Side-chain changes in a minibinder for a DUF1653 domain-containing protein

The starting design was a 70-residue minibinder that laid its first strand and two helices against a surface built mostly from strands of its target, a DUF1653 domain-containing protein. All structures were predicted, and each effect came from comparing computed interfaces, with nothing measured.

Target sequence: MNLPAPAVPGIYRHYKGQRYRVLGTARHSETLEPMVVYQALYGEHGLWVRPAAMFAETVDLHGTPTARFALEQAEADPAGNTPAPAGMNP

Starting binder sequence: SSRRERFRFRFSARRLLGKKASPGETVDVDVEVDLDNPGRVVVVARVPNPEVREEVTRLFREAFANRGKQ

This is the structural model for those sequences.
């Protein structure tokens, strides 16, 4: 069976409404378990680390299965963001 | 009895720091955690810009130290 796919870098929405940016993944050196690193886009912009399986969990929100983190905007790799500079024409 | 976890990340510096980073600039980060002393987190960020390097190092050290608290 194939290994789980790494989390797509990009902007995700937590089921409570806050946004996070997934920066990338790493593997645990002994278990090879993929770990997701993501940054809060609010508050102090802290980083968090969570096993990929837990990052991809579905939570029970009032009886409704809801993704803990839902991808809103995938970001290109490895060139990073493809920014539109301020005032850039479309 | 000393066990270590090692992690390697490669990502866009711009994804983390926006306009402070050059387009196409990548950051390699190595993190080593001593499982017997999880508050001891070693982070090495490899990127030419020292301001990016310092900020990435701080953010990763904090993330992994908080992880070790359970």
């Amino acid at each position: 069976m194939n290994l789980p796919a790494p989390a797509v870098p990009g902007i995700y929405r937590h089921y409570k409404g806050q946004r996070y940016r997934v920066l990338g993944t790493a593997r645990h050196s002994e278990t090879l378990e993929p770990m997701v690193v993501y940054q809060a886009l609010y508050g102090e912009h802290g980083l968090w680390v969570r096993p990929a399986a837990m990052f991809a969990e579905t939570v029970d929100l009032h009886g409704t299965p809801t993704a803990r983190f839902a991808l809103e905007q995938a970001e290109a790799d490895p060139a990073g963001n493809t920014p539109a500079p301020a005032g850039m024409n479309p | 009895s000393s066990r270590r976890e090692r992690f390697r990340f490669r990502f866009s510096a711009r994804r983390l720091l926006g306009k402070k980073a050059s387009p196409g600039e990548t950051v390699d980060v190595d993190v080593e955690v001593d499982l017997d002393n999880p508050g001891r987190v070693v982070v090495v960020a490899r990127v030419p810009n020292p301001e990016v390097r310092e900020e990435v190092t701080r953010l990763f050290r904090e993330a992994f130290a908080n992880r070790g608290k359970q």

Along the binder's first strand, Glu5 hydrogen-bonded to target His28, Arg6 paired its backbone with target Ser29, Phe7 lay against target His28 and Met35, and Phe9 covered target Thr25, Ala26 and Val37. In the first helix, Arg15 and Leu16 met target Leu23, and the arginine formed salt bridges with target Glu75 and Asp77. The second helix and the loop after it rested on a hydrophobic patch of target Val37, Leu47 and Val49. This design was the first incumbent, the best so far, from which each mutant was made and against which it was judged.

Phenylalanine in place of Lys19 left predicted affinity essentially unchanged. Neither side chain made lasting contact with the target from this binder loop, so the ring apparently had nothing to bury itself against. The lysine stayed.

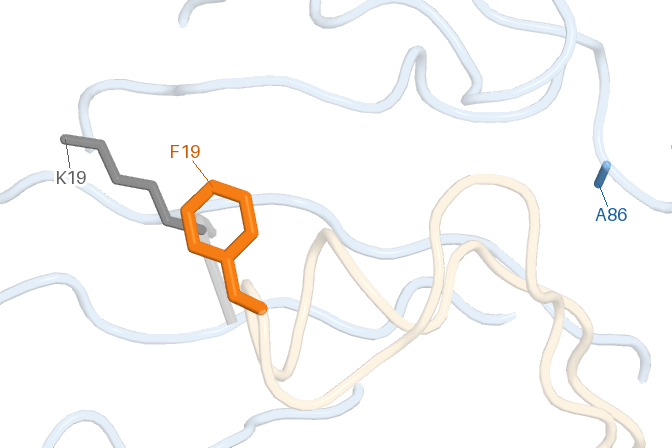
Phenylalanine (orange) in place of binder Lys19 (gray), with target Ala86 (blue). These views use one predicted model apiece and draw its polar contacts as dashes; the text goes by what most predictions agree on, which may be fewer bonds.

Arginine in place of Leu59 also made no appreciable difference to predicted affinity. From the second helix it touched target Leu47, as leucine had, and added a hydrogen bond to the backbone of target His45, while binder Gly68 gained hydrogen bonds to target Val49 and Arg50. The contacts did not explain why these additions brought no benefit, and the mutation was dropped.

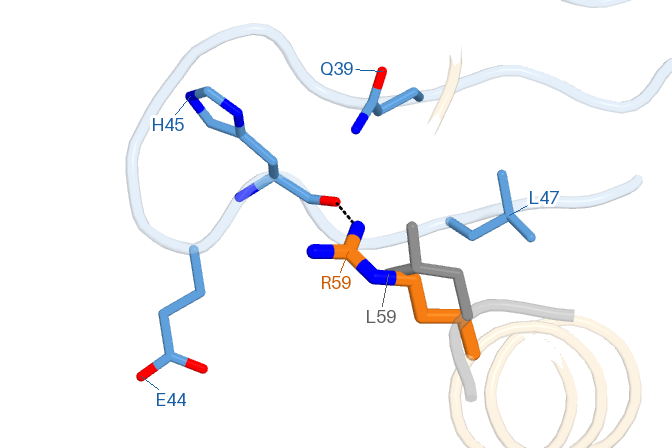
Arginine in place of binder Leu59, with target Gln39, Glu44, His45 and Leu47.

Valine in place of Phe64 was predicted to diminish binding. The ring had reached from the second helix to target Val49, and a short, branched side chain probably could not span that gap. The mutant could not be placed reliably on the target, so its own contacts were unknown.

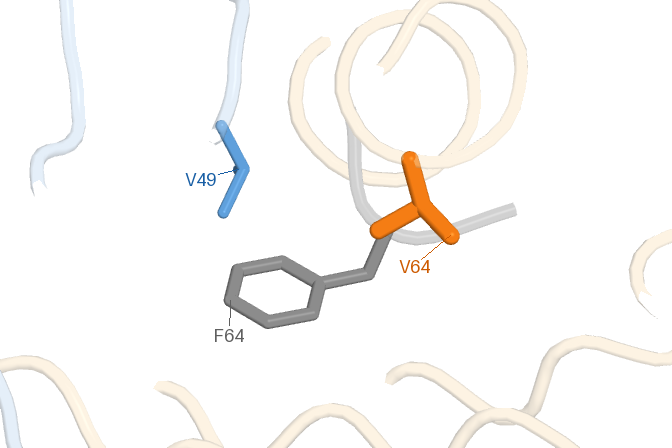
Valine in place of binder Phe64, with target Val49.

With tyrosine in place of Glu5, predicted affinity fell. Glutamate had both leaned on target His28 and hydrogen-bonded to it, whereas the mutant had no dependable bound arrangement. A bulky, neutral ring may have suited the histidine's surroundings less well than a flexible acid.

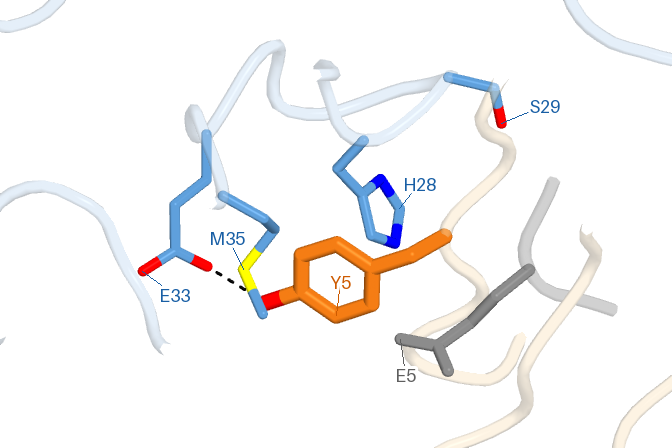
Tyrosine in place of binder Glu5, with target His28, Ser29, Glu33 and Met35.

A mutant with histidine in place of Glu5 and aspartate in place of Arg15 decreased predicted affinity. It removed the acid beside target His28 and put a negative charge where arginine had paired with target Glu75 and Asp77. Repulsion was plausible, but the mutant's placement was uncertain and either mutation could have been responsible.

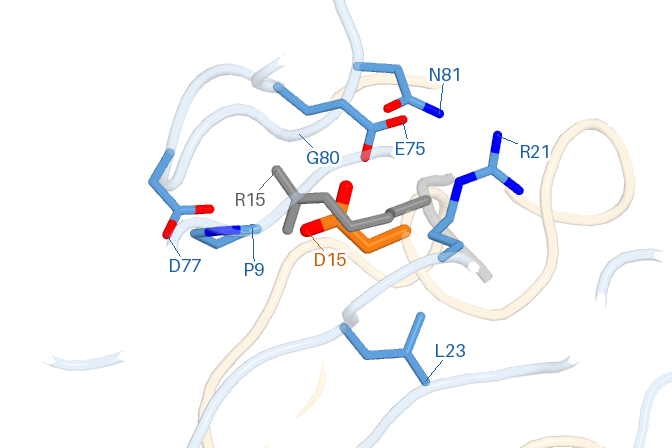
Aspartate in place of binder Arg15, laid onto the earlier design's pose, with target Pro9, Arg21, Leu23, Glu75 and Asp77.

Valine in place of Arg8 was predicted to boost binding greatly. The arginine had only grazed target Thr25 and Ala26, but valine made a backbone-to-backbone hydrogen bond with target Arg27, and binder Phe9 gained contact with target Leu23 and Gly24. Valine branches at its beta carbon and favors extended strands, so it may have helped the binder's first strand line up with the target's. Removing a positive charge near the target's arginine may also have helped. This mutant became the incumbent.

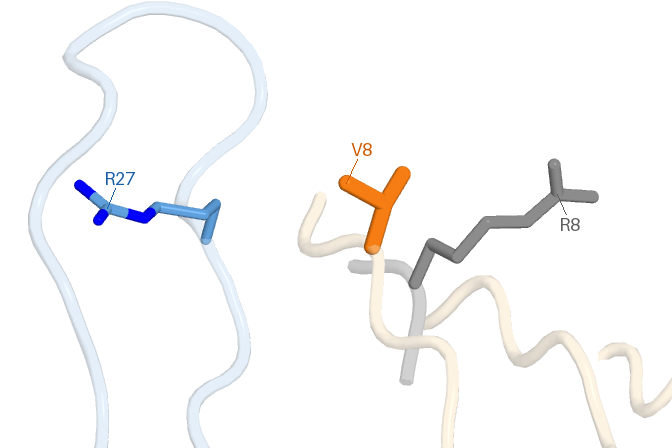
Valine in place of binder Arg8, with target Arg27.

Tryptophan in place of Phe7 made predicted affinity fall. The larger ring still met target Arg27, His28 and Met35, and binder Phe9 picked up target Met35. However, the hydrogen bonds from binder Glu5 to target His28 and from binder Val8 to target Arg27 disappeared, and Phe9 lost target Leu23. In this setting, the extra bulk seemed to disturb the strand around it.

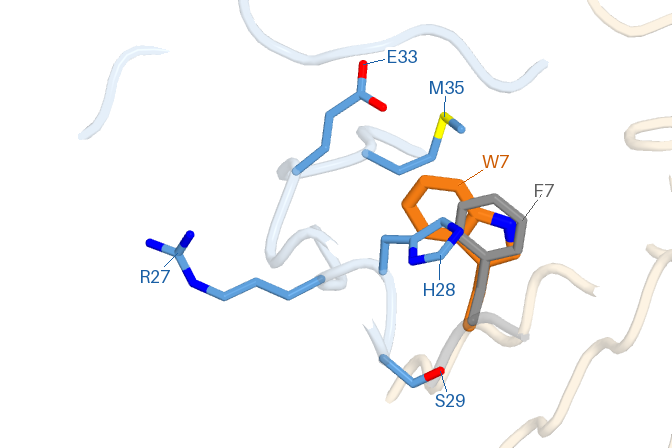
Tryptophan in place of binder Phe7, with target Arg27, His28, Ser29, Glu33 and Met35.

With tyrosine in place of Phe7, predicted affinity decreased sharply. The ring kept target His28 and Met35 but lost target Arg27. Burying a hydroxyl without a partner is costly and may have contributed, though the small change in contacts hardly accounted for so large a drop.

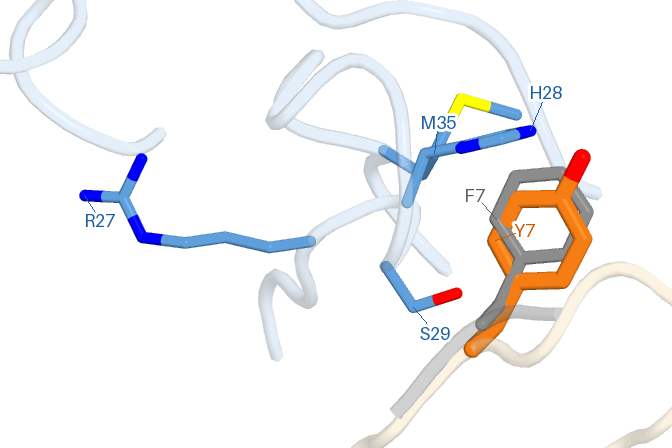
Tyrosine in place of binder Phe7, with target Arg27, His28, Ser29 and Met35.

Leucine in place of Phe7, together with methionine in place of Arg15, was predicted to diminish binding severely. The pair took away the aromatic face against target Arg27, His28 and Met35, as well as the charge that paired with target Glu75. No trustworthy complex emerged, and the two effects could not be separated.

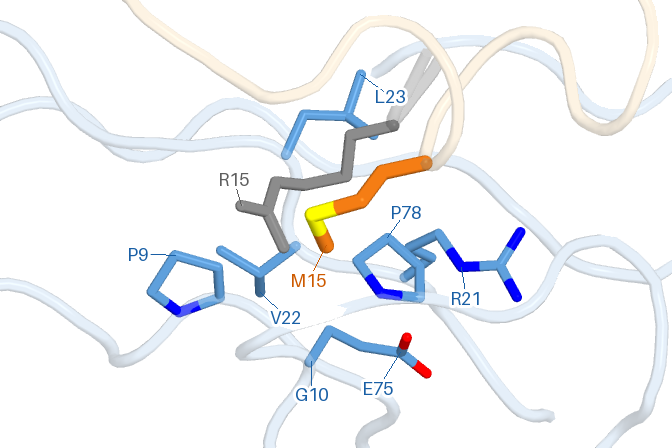
Methionine in place of binder Arg15, with target Pro9, Arg21, Leu23 and Glu75.

Methionine in place of Thr26 increased predicted affinity. This position lay on the binder's second strand, where neither residue touched the target consistently, so the contacts offered no explanation. An indirect effect on the binder's own fold was one possibility. The new incumbent carried Val8 and Met26.

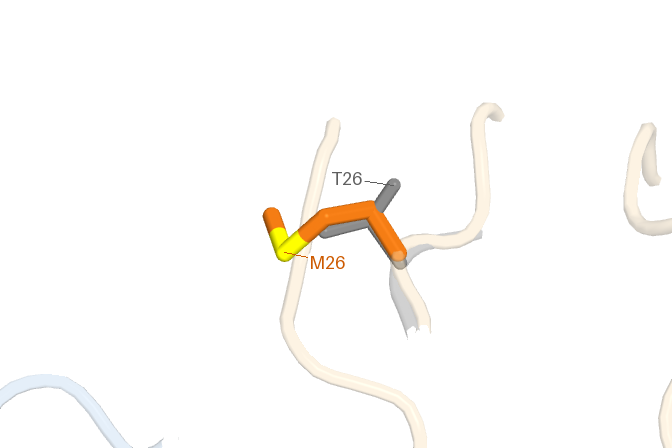
Methionine in place of binder Thr26, with no target residue close enough to be drawn.

With arginine in place of Phe11 and leucine in place of Ala63, predicted affinity fell steeply. Phe11 had covered target Leu23 from the first strand, and Ala63 had nestled against target Leu47 and Trp48 from the second helix. A charge on a hydrophobic spot or crowding beneath the helix could each have done harm, but the mutant gave no reliable structure and neither mutation was tried alone.

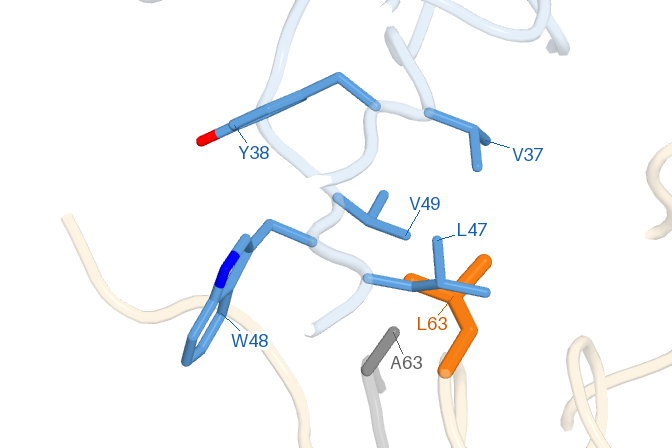
Leucine in place of binder Ala63, with target Val37, Tyr38, Leu47, Trp48 and Val49.

Glutamate in place of Arg15 was predicted to diminish binding greatly. In the incumbent, arginine lay along target Pro9, Arg21 and Leu23, formed a salt bridge with target Glu75 and hydrogen-bonded to the backbone of target Ala76. Although the mutant's position was unresolved, this single mutation suggested that negative charge was unwelcome beside the target's acids, in line with the earlier mutant containing aspartate.

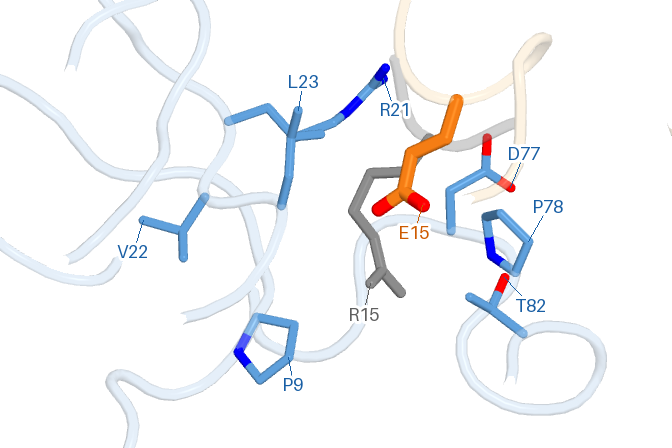
Glutamate in place of binder Arg15, with target Pro9, Arg21, Leu23 and Asp77.

Aspartate in place of Val8 brought a large decrease in predicted affinity. It preserved the backbone bond to target Arg27 and even added a hydrogen bond to target Ser29, while binder Ala63 lost contact with target Trp48. Aspartate is a poor strand former and is costly to remove from water, which may have outweighed the extra bond.

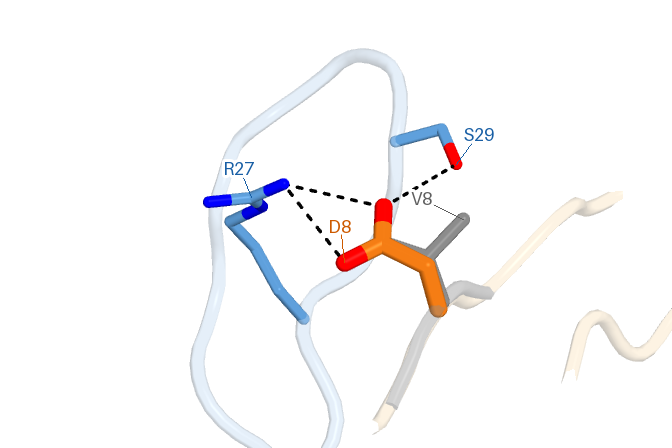
Aspartate in place of binder Val8, with target Arg27 and Ser29.

With tryptophan in place of Phe7 and methionine in place of Phe9, predicted affinity rose. Tryptophan kept the contacts with target Arg27, His28 and Met35 and added target Ala26. Methionine covered target Leu23 through Ala26 and Val37, just as phenylalanine had, while binder Glu5 lost its hydrogen bond to target His28. Since tryptophan alone had been unfavorable, a flexible neighbor may have given it room. That remained an inference, because Met9 was never tried alone and the binder had acquired Met26 in between. Both mutations joined Val8 and Met26 in the incumbent.

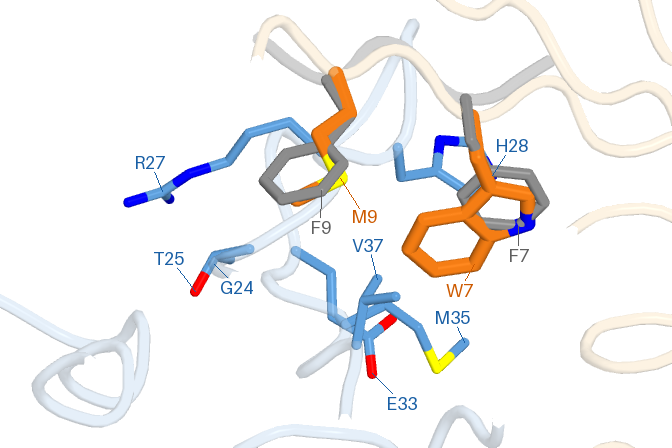
Tryptophan in place of binder Phe7 and methionine in place of binder Phe9, with target Gly24, Thr25, Arg27, His28, Met35 and Val37.

Arginine in place of Phe60 sent predicted affinity falling sharply. The phenylalanine had bridged target Val37 and Leu47 from the second helix. No convincing placement was found for the mutant, probably because this nonpolar patch offered nothing to compensate for a buried charge.

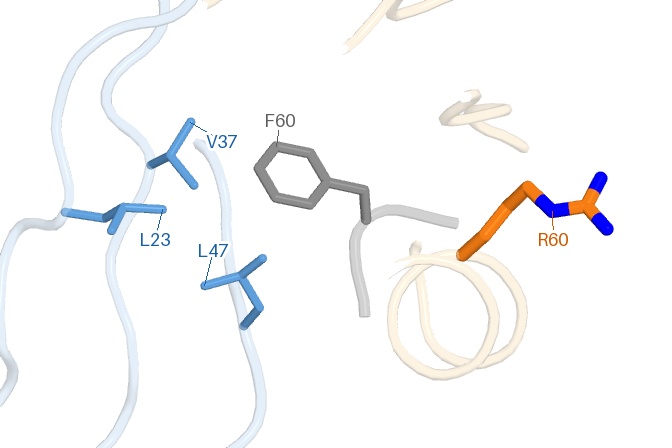
Arginine in place of binder Phe60, laid onto the earlier design's pose, with target Leu23, Val37 and Leu47.

Tyrosine in place of Phe11 was predicted to diminish binding. The ring still rested on target Leu23 and now hydrogen-bonded to that residue's backbone. The new bond may not have repaid the cost of stripping water from the hydroxyl.

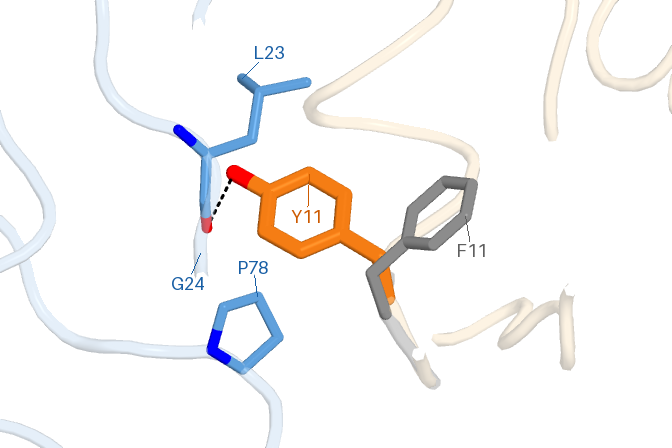
Tyrosine in place of binder Phe11, with target Leu23, Gly24 and Pro78.

Combining leucine in place of Glu5 with isoleucine in place of Ala63 greatly decreased predicted affinity. The glutamate had touched target His28 and the alanine target Leu47 and Trp48, but the mutant's contacts could not be established. Crowding at binder position 63 would fit both this result and the earlier leucine there, although each came with a second mutation.

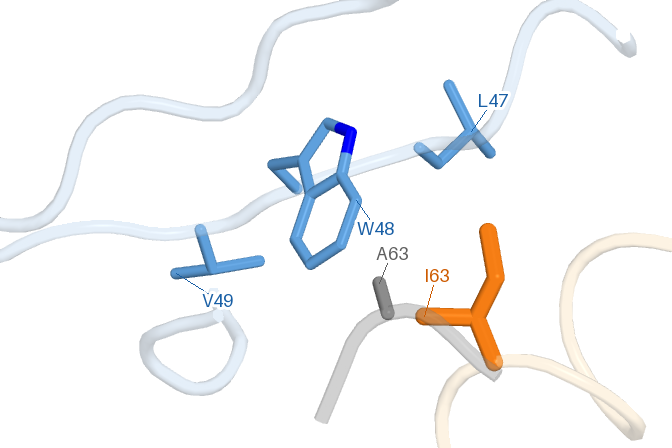
Isoleucine in place of binder Ala63, with target Leu47, Trp48 and Val49.

With methionine in place of Arg6, predicted affinity held about level, and the incumbent stood. Both residues lay against target Ser29 and hydrogen-bonded to it through their backbone, which suggested that the charge mattered little.

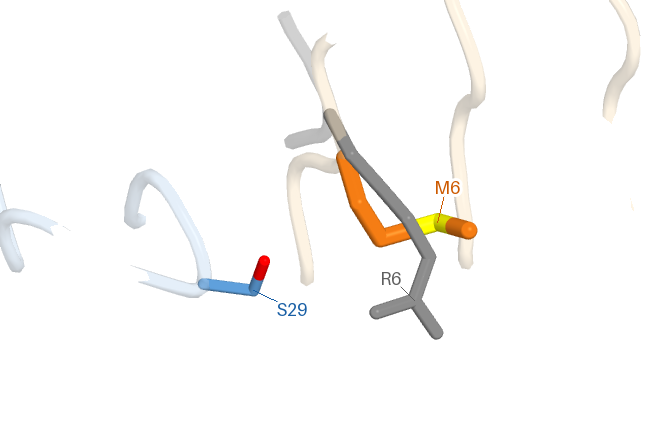
Methionine in place of binder Arg6, with target Ser29.

Leucine in place of Arg6 was likewise predicted to leave binding much as it was. The same contacts with target Ser29 persisted, as expected of an interaction made mainly by the backbone, and arginine was retained.

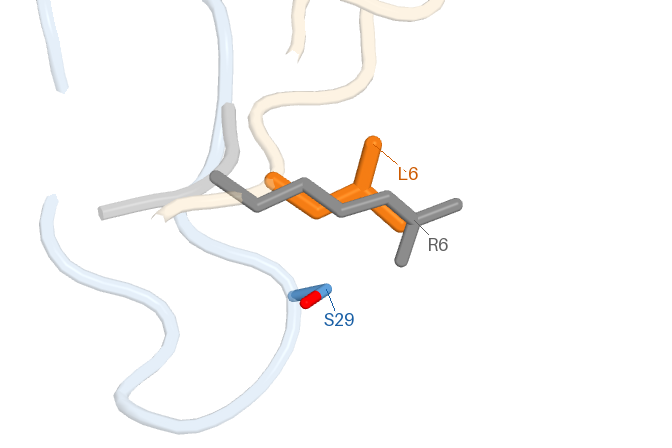
Leucine in place of binder Arg6, with target Ser29.

The best design overall carried tryptophan in place of Phe7, valine in place of Arg8, methionine in place of Phe9 and methionine in place of Thr26. Its predicted affinity was far above that of the start, and its interface was modelled with confidence.

Final binder sequence: SSRRERWVMRFSARRLLGKKASPGEMVDVDVEVDLDNPGRVVVVARVPNPEVREEVTRLFREAFANRGKQ

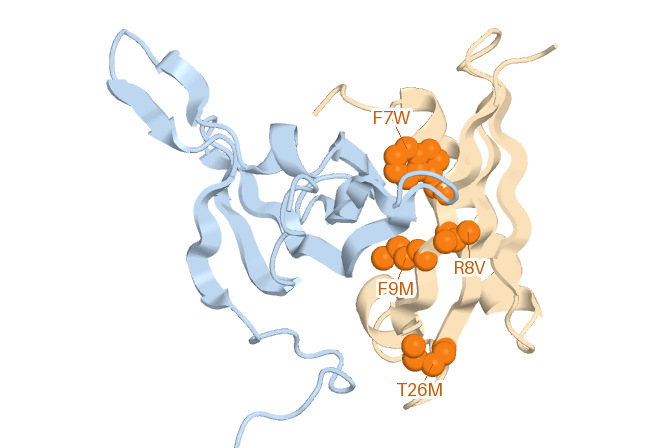
The whole final complex, with the target in pale blue, the binder in pale orange and side chains that differ from the start as orange spheres.

The predictions favored a binder whose first strand paired its backbone with target Arg27 and Ser29. Binder position 6 accepted arginine, methionine or leucine, whereas position 8 did far better with strand-forming valine than with arginine or aspartate. Positions 7 and 9 supplied hydrophobic cover from target Leu23 to His28 and across to target Met35 and Val37. Tryptophan with methionine was the best pairing tried, while tryptophan or tyrosine beside binder Phe9 was disfavored. Phenylalanine was preferred at binder position 11, on target Leu23, and glutamate at position 5, beside target His28.

In the binder's helices, the predictions favored arginine over an acid at position 15, although its only contact in the final complex was with target Leu23. They also favored phenylalanines at positions 60 and 64 over target Val37, Leu47 and Val49, and, less certainly, a small residue at 63 against target Leu47 and Trp48. The changes to avoid were charge on that hydrophobic patch, a small side chain at binder position 64, acids at 8 or 15, and ring hydroxyls at 7 or 11, even where such a change supplied an extra hydrogen bond.